# A nanobody against the ribonuclease P protein component

Target, the ribonuclease P protein component of a Flavobacteriaceae bacterium: MIILPPKNNALKLRPLRGNNKIDSLFKNGLTSHSPALILKFQLDDNSLLKEFCVSVSKKKIPRAVDRNKIKRLLREIIRKNYNSIPSGKFLFIYNNNQIPTFASLCNEIEKLLNGL

Starting nanobody: EVQLLESGGGLVQAGDSLRLSCAASGRTSSILAMGWFRQAPGKEREFVAAIKLYNGKTYYADSVKGRFTISRDNAKNTVYLQMNSLKPEDTAIYYCAAKVPKAGLGPVDEEAYSYWGQGTQVTVSS

Backbone model:
């Protein structure tokens, strides 16, 4: 049986907010890497919640307009991959100095999620 | 950083059962899955079974489905392989392995596993 994603993702796929939650990911979370991305995460099978946020390295991408574009692309791709995201907390960090294509980010996010 | 210790191997007759154990120590919080691989004399090492530690999802090679069961005890950082209805072709060195996060590699992929035990011999006589 294929379970379709909910029409409203607010109940299951939510923004990860709060300095305490983000700090906990850096202190206690696991790390996965792709060529341009770092994924910090904590899995929680019991919560039924999928919380995520995105970040772009200021050192690697100095202009805010470029960082905001990359953040928007990441959010779009992560939401499209809802069914591949387990319950838990996720921080996706773009850590490359080149402006990515949509296709390259899709490939890297799909591989990061498939490695969970 | 992670050490794996297998136990439970031995010599048994065809049709018998045997349970292997694998205890993990060290930085065990980094492990997403644990699994078993086996290598028969003169053959390539092959996947047997795996379990994801966070949700208990299991994976089996076709050759062992219905006969082998993998389980976990997260409090002891231990996984078990219950092997029933053993056949001579199950004779092999059985290796425990632990998977950390690796993009694009899942629990059945040998390349996903970063830590390996020394192996335990299972011999099934007719």
């Amino acid at each position: 049986m294929i379970i379709l994603p909910p029409k409203n993702n607010a109940l299951k796929l939510r923004p990860l907010r709060g300095n305490n939650k983000i700090d906990s990911l850096f202190k206690n979370g696991l790390t996965s890497h792709s060529p341009a991305l770092i994924l910090k995460f904590q899995l929680d099978d019991n919560s039924l919640l999928k919380e995520f946020c995105v970040s772009v390295s200021k050192k690697k991408i100095p202009r805010a307009v470029d960082r905001n574009k990359i953040k928007r692309l990441l959010r779009e791709i992560i939401r499209k991959n809802y069914n591949s995201i387990p319950s838990g907390k996720f921080l996706f960090i773009y850590n490359n100095n080149q402006i990515p294509t949509f296709a390259s980010l899709c490939n890297e996010i799909e591989k990061l999620l498939n490695g969970l | 950083e992670v050490q794996l210790l297998e136990s439970g191997g031995g010599l048994v007759q065809a049709g018998d059962s045997l349970r292997l154990s694998c205890a993990a120590s060290g930085r065990t919080s980094s492990i997403l899955a644990m699994g078993w691989f086996r290598q028969a004399p003169g053959k390539e090492r092959e996947f047997v079974a795996a379990i994801k530690l966070y949700n208990g999802k299991t994976y089996y090679a076709d050759s062992v489905k219905g006969r082998f069961t993998i389980s976990r005890d997260n409090a002891k950082n231990t996984v078990y392989l219950q092997m029933n209805s053993l056949k001579p072709e199950d004779t092999a060195i059985y290796y425990c392995a632990a998977k950390v996060p690796k993009a694009g590699l899942g629990p059945v992929d040998e390349e996903a596993y970063s830590y390996w035990g020394q192996g335990t011999q299972v011999t099934v006589s007719s």

Both chains were numbered sequentially, without an antibody numbering scheme. All structures and binding effects came from computer modelling, and none was measured.

## The site

The site spanned the target's C-terminal helix (N107 to G115), its terminal L116, and neighbouring strands and loops carrying L30 to P35, F41, L43, D45 and P86.

In the starting binder, L32 of CDR1 lay against target F41 and L116. In CDR2, K52 hydrogen-bonded to the target's L116 backbone, and Y54 rested on target L43, P86 and L116. In CDR3, K99 bonded to the target's G115 backbone, P101 met target L30 and F41, A103 touched target K111 and L112, and G104 made a backbone-to-backbone hydrogen bond with K111.

Each candidate carried swaps in the binder and was compared with the template, the best design up to that point.

## The CDR3 tip and neighbouring loops

L32F+Y54F+G104K gave a large predicted loss. The swaps enlarged the leucine beside target F41, removed the tyrosine hydroxyl and put a lysine near target K111. Crowding or charge repulsion may have contributed, but no reliable pose emerged to show which swap mattered.

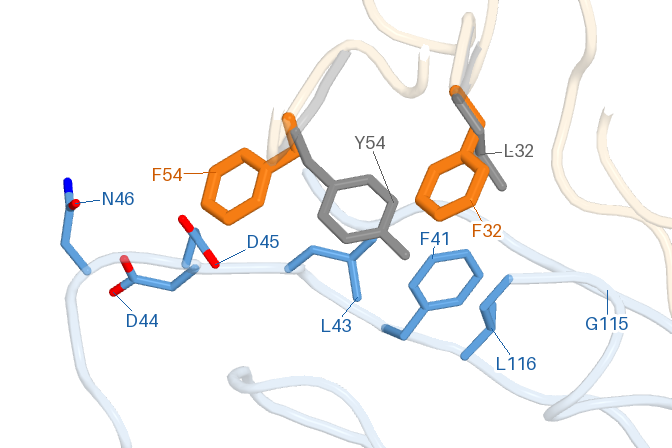
Y54F and L32F laid onto the earlier pose near target F41, L43 and L116, with old side chains gray, new ones orange and target residues blue. Dashes in these pictures mark polar contacts in a single prediction; some don't hold up in repeat predictions, and the text doesn't count them.

With A103Y, predicted binding was stronger. The tyrosine kept alanine's contacts with target K111 and L112 and also reached S34, P35 and E108, while binder G104 gained a backbone hydrogen bond to target N114. The ring probably filled space between helix and loop that a methyl group had left open. This candidate became the template.

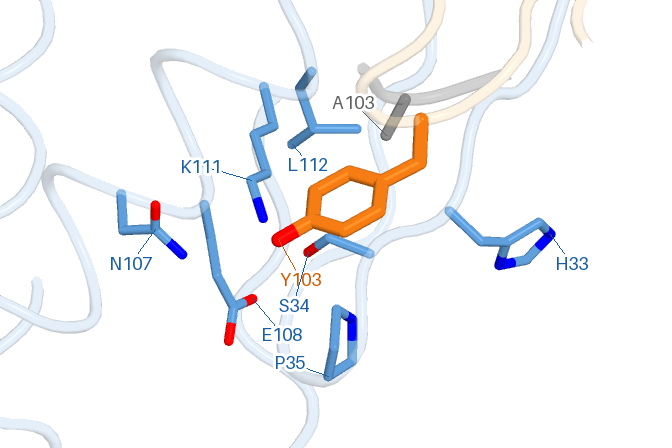
A103Y among target S34, P35, E108, K111 and L112.

Y54R+L105Y+G106W was predicted to diminish binding sharply. R54 traded target L43 for a salt bridge with D45. The other positions had only grazed the helix end, but now Y105 leaned on target K111, and W106 covered G115 and bonded to N114 through its backbone. Binder G104 lost its hydrogen bonds, which the new contacts apparently could not replace.

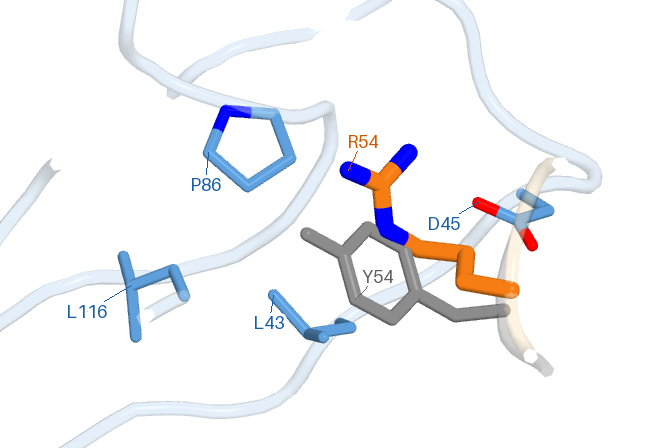
Y54R beside target L43, D45 and P86.

S29N+S30K+G104T also brought a large predicted loss. The binder's serines had only brushed target L30, whereas G104 had bonded to target K111 and N114. Branched threonine may have strained that backbone, though the pose was too uncertain to tell and the swaps came together.

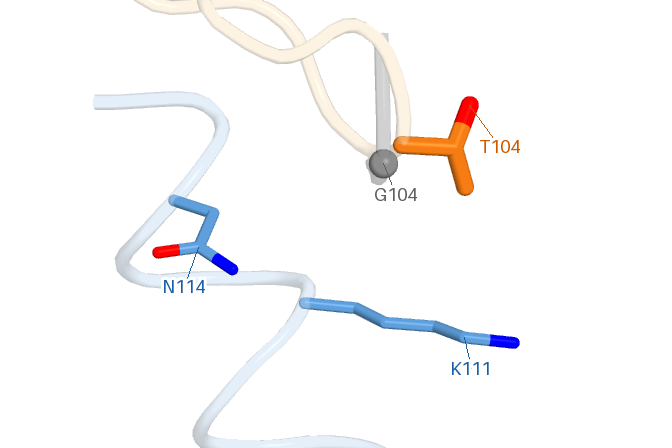
G104T near target K111 and N114.

Predicted binding was far weaker with Y103H, and no dependable pose was found. The smaller, more polar ring was probably a poor substitute for tyrosine between target P35 and L112.

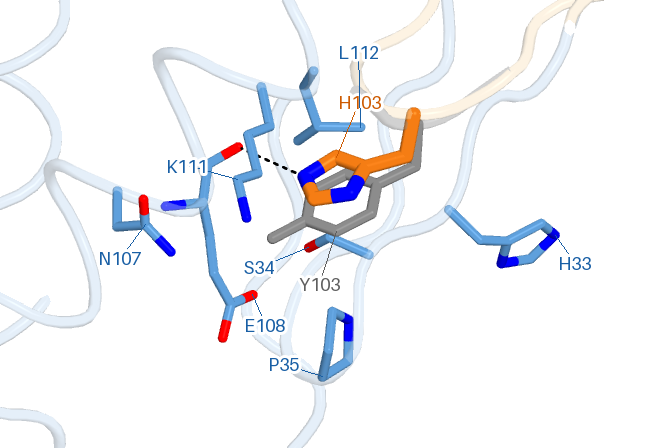
Y103H with target S34, P35, E108, K111 and L112.

## The rim of the interface

S29N left predicted binding about the same. Asparagine skimmed target L30 just as serine had. Binder Y54 picked up a hydrogen bond to the target's L116 backbone, without evident benefit, and the swap was not kept.

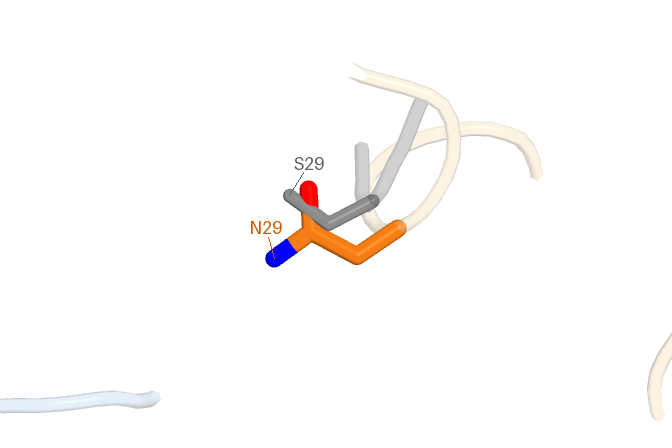
S29N, with no target residue close enough to draw.

E110I likewise made no clear predicted difference. Neither the charged nor the hydrophobic side chain had steady contact with the target. The same Y54 bond appeared, and the template stayed unchanged.

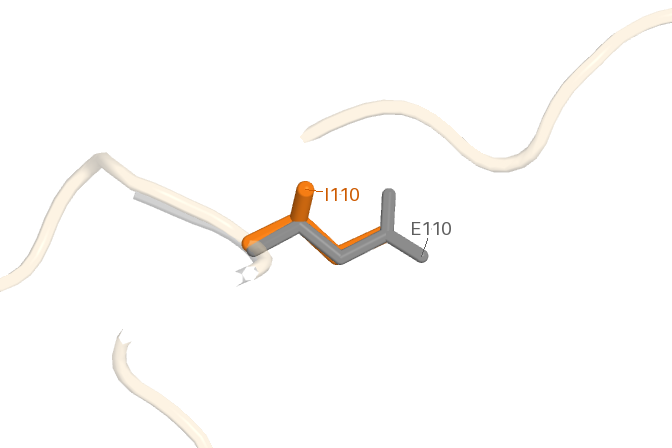
E110I, with no target residue within drawing range.

## The strand face and the helix end

L32R+P101L+Y103T produced a predicted loss, and the pose shifted. Binder R32 left target L116 for a salt bridge with D45. L101 met target F41, L43 and L116 where proline had met L30 and F41, and T103 moved from the tyrosine's site to target S32 and F41. Binder K52 and Y54 found new backbone partners, but Y54 left target L43 and G104 lost its bonds to the helix.

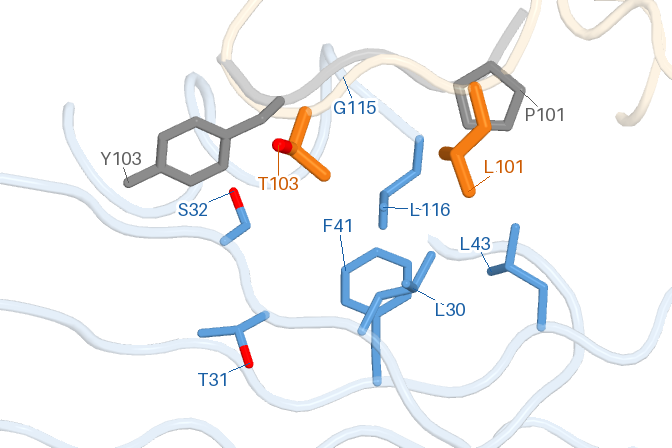
Y103T and P101L near target S32, F41, L43 and L116, with the old binder laid onto the new pose.

G104Y was predicted to diminish binding. The backbone bonds to target K111 and N114 survived, and the ring added packing against K111, so the contacts did not explain the loss. The loop may have favored a backbone shape that glycine adopts more easily.

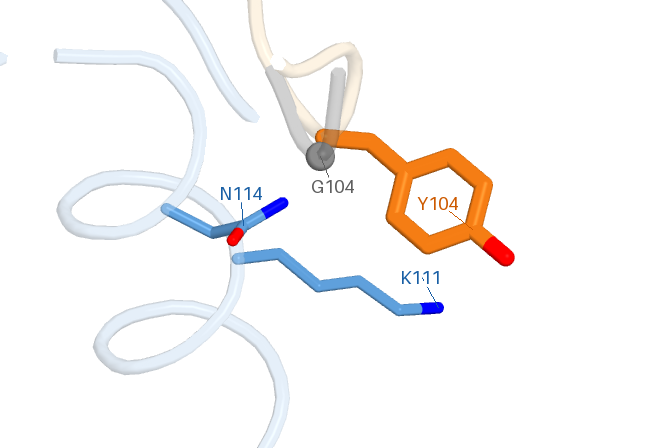
G104Y beside target K111 and N114.

Predicted binding was also weaker with S30F. Phenylalanine settled against target L30, which serine had hardly reached, and binder Y103 gained target H33. However, binder G104 lost its bond to target N114, suggesting that bulk in CDR1 had disturbed the seating of CDR3.

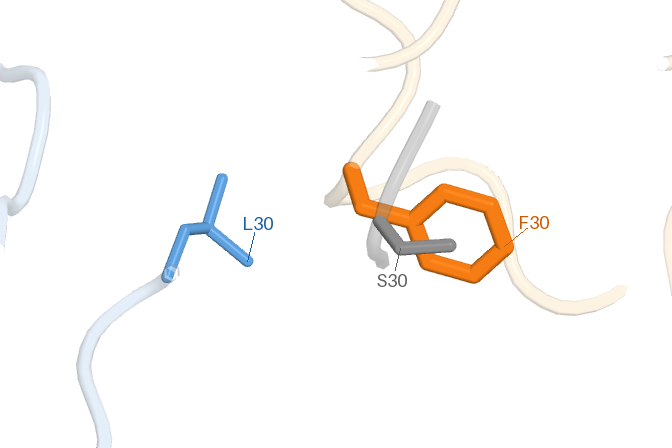
S30F next to target L30.

For K52S+V100G+Y103A, the predicted loss was large. Short S52 lost lysine's bond to the target's L116 backbone, while G100, like valine, only grazed target G115. A103 retained just target K111 and L112, and the bond from binder G104 to target N114 disappeared. Reversing the earlier tyrosine swap probably explained part of the loss.

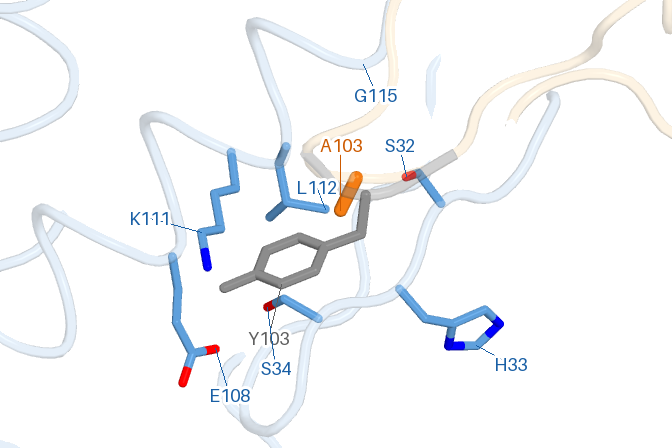
Y103A near target S34, E108, K111 and L112.

P101F+Y103W+L105Y made predicted binding much weaker and gave no trustworthy pose. Larger aromatics replaced the proline on target F41, the tyrosine by P35 and the leucine near N114. Together they may have overfilled the site or reshaped the loop.

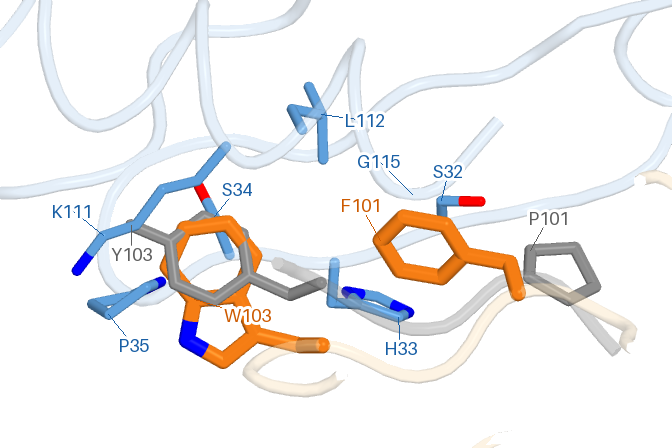
Y103W and P101F near target S32, P35, K111 and L112.

K52Y+N55Y+G104D was predicted to diminish binding greatly, despite added contacts. Y52 kept the bond to target L116 and also lay against it. Y55 spread over target L43, D45 and P86 and bonded to the S87 backbone, where asparagine had only brushed D45. D104 still bonded to target K111 and N114, and binder R72 gained a salt bridge with target D45. Binder Y54 lost target P86, but the contacts offered no clear explanation for so large a drop.

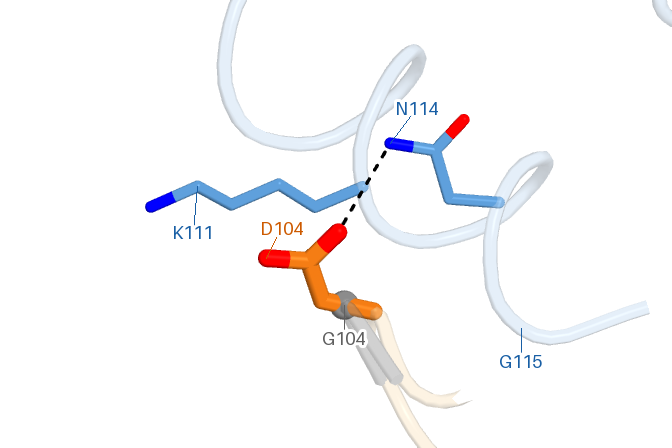
G104D beside target K111, N114 and G115.

Y103R caused a large predicted loss, with no reliable pose. Arginine might have paired with target E108, but its charge would also have been near K111, and its flexible chain was probably a poor replacement for the ring on P35 and L112.

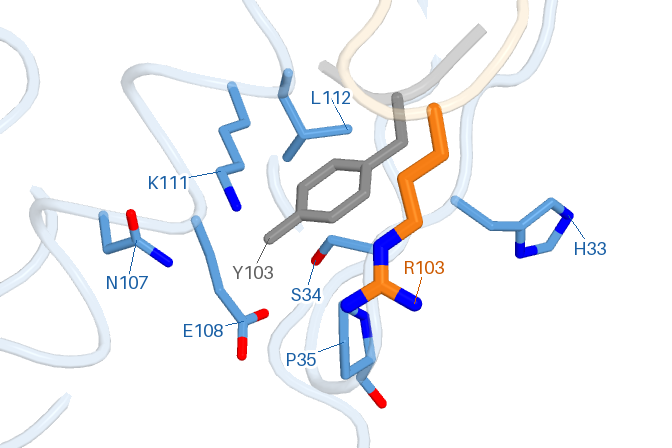
Y103R laid onto the earlier pose among target P35, E108, K111 and L112.

## The loop flanks, CDR3 tip and CDR2

S29N+V100G+E110I gave a predicted gain. N29 still only skimmed target L30, G100 grazed target G115 as valine had, and I110 had no steady partner. Elsewhere, binder Y54 bonded to the target's L116 backbone and Y103 reached target H33. S29N and E110I had each been neutral alone, and V100G was never isolated, so no single swap could be credited. The combination may have let the loops settle better. It became the template.

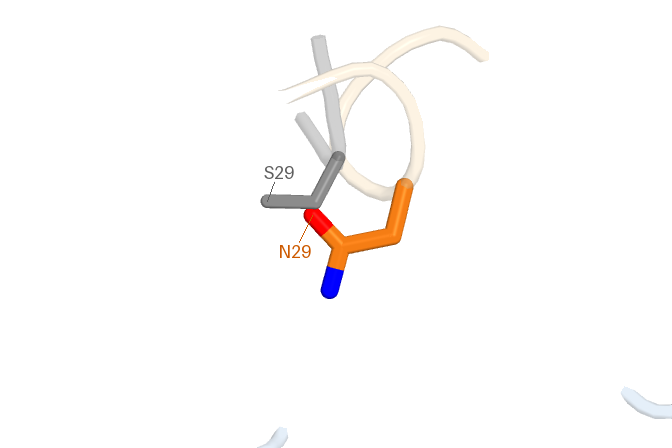
S29N, with no target residue near enough to be shown.

Y103S was predicted to diminish binding severely. Serine touched only target L112, giving up H33, S34, P35, E108 and K111. It was evidently too short to span the gap between loop and helix.

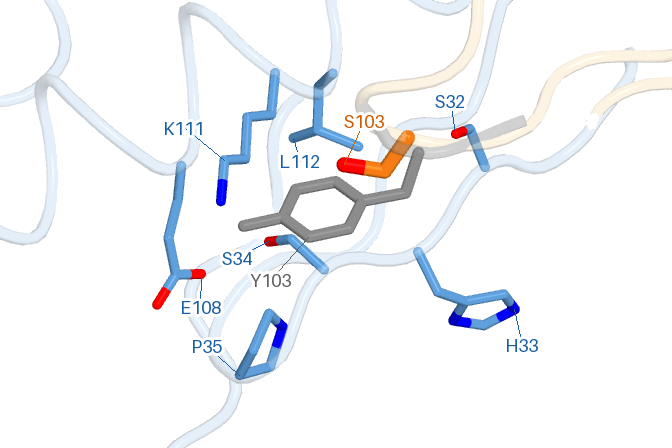
Y103S with target H33, S34, P35, E108, K111 and L112.

With Y54M, predicted binding was weaker. Methionine kept target L43 but turned toward the acidic D44 and D45, leaving P86 and L116. It had neither a ring to cover that nonpolar patch nor a hydroxyl for the L116 backbone bond, which likely accounted for the loss.

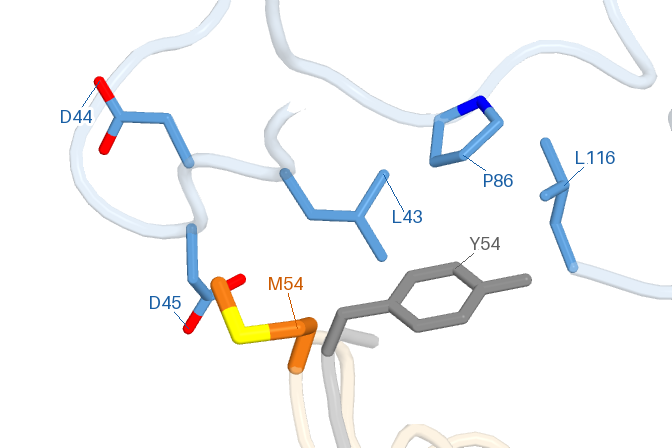
Y54M among target L43, D44, D45, P86 and L116.

K52L+Y54M+P101H led to a large predicted loss. L52 rested on target G115 but could not replace lysine's hydrogen bond, and M54 again left target P86 and L116. H101 exchanged target F41 for S32, L112 and L116, bonding to S32 and the L112 backbone. Binder L32 lost target L116, and binder K99 and K102 lost their bonds to target G115. The hold on the target's C-terminus appeared to have loosened.

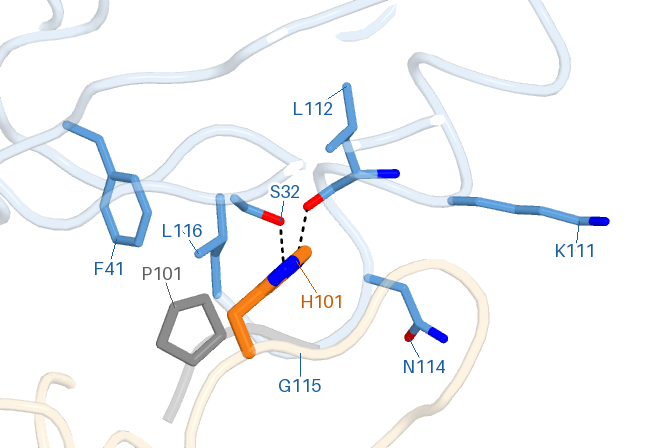
P101H near target S32, F41, L112 and L116.

## The resulting interface

The best design carried S29N+V100G+A103Y+E110I. Its predicted binding was far stronger than that of the start, and its interface was modelled with confidence.

Final nanobody: EVQLLESGGGLVQAGDSLRLSCAASGRTNSILAMGWFRQAPGKEREFVAAIKLYNGKTYYADSVKGRFTISRDNAKNTVYLQMNSLKPEDTAIYYCAAKGPKYGLGPVDIEAYSYWGQGTQVTVSS

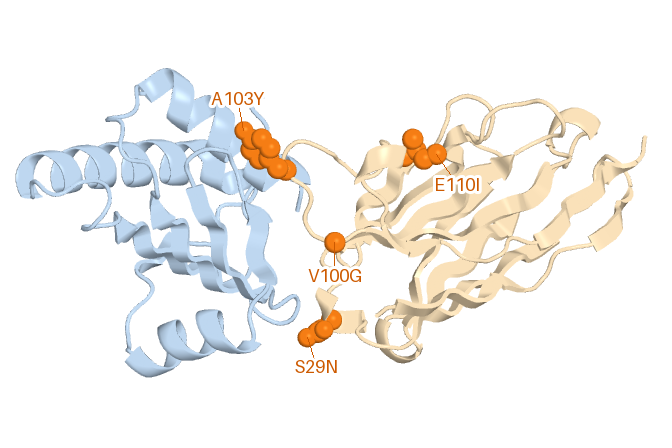
The final complex, with the target pale blue, the binder pale orange and side chains that differ from the start as orange spheres.

The predictions favored tyrosine at binder position 103, bridging the target's H33 to P35 stretch and helix residues E108, K111 and L112. Alanine, serine, histidine and arginine all did worse there. They favored glycine at 104, with its backbone bonded to target K111 and N114, and tyrosine at 54, covering target L43, P86 and L116 and bonding to the L116 backbone.

Around these, binder K52, K99 and the backbone of K102 hydrogen-bonded to the target's terminal backbone at G115 and L116, while nonpolar L32 and P101 covered target F41. These positions were never swapped alone, so their preferences were less certain.

The predictions argued against a side chain at binder position 104, phenylalanine at 30 and several bulky swaps at once. Candidates that gained a salt bridge to target D45 also fared poorly, though each carried multiple swaps. Extra contacts brought no predicted gain when they came at the expense of the backbone bonds along the target's C-terminal helix.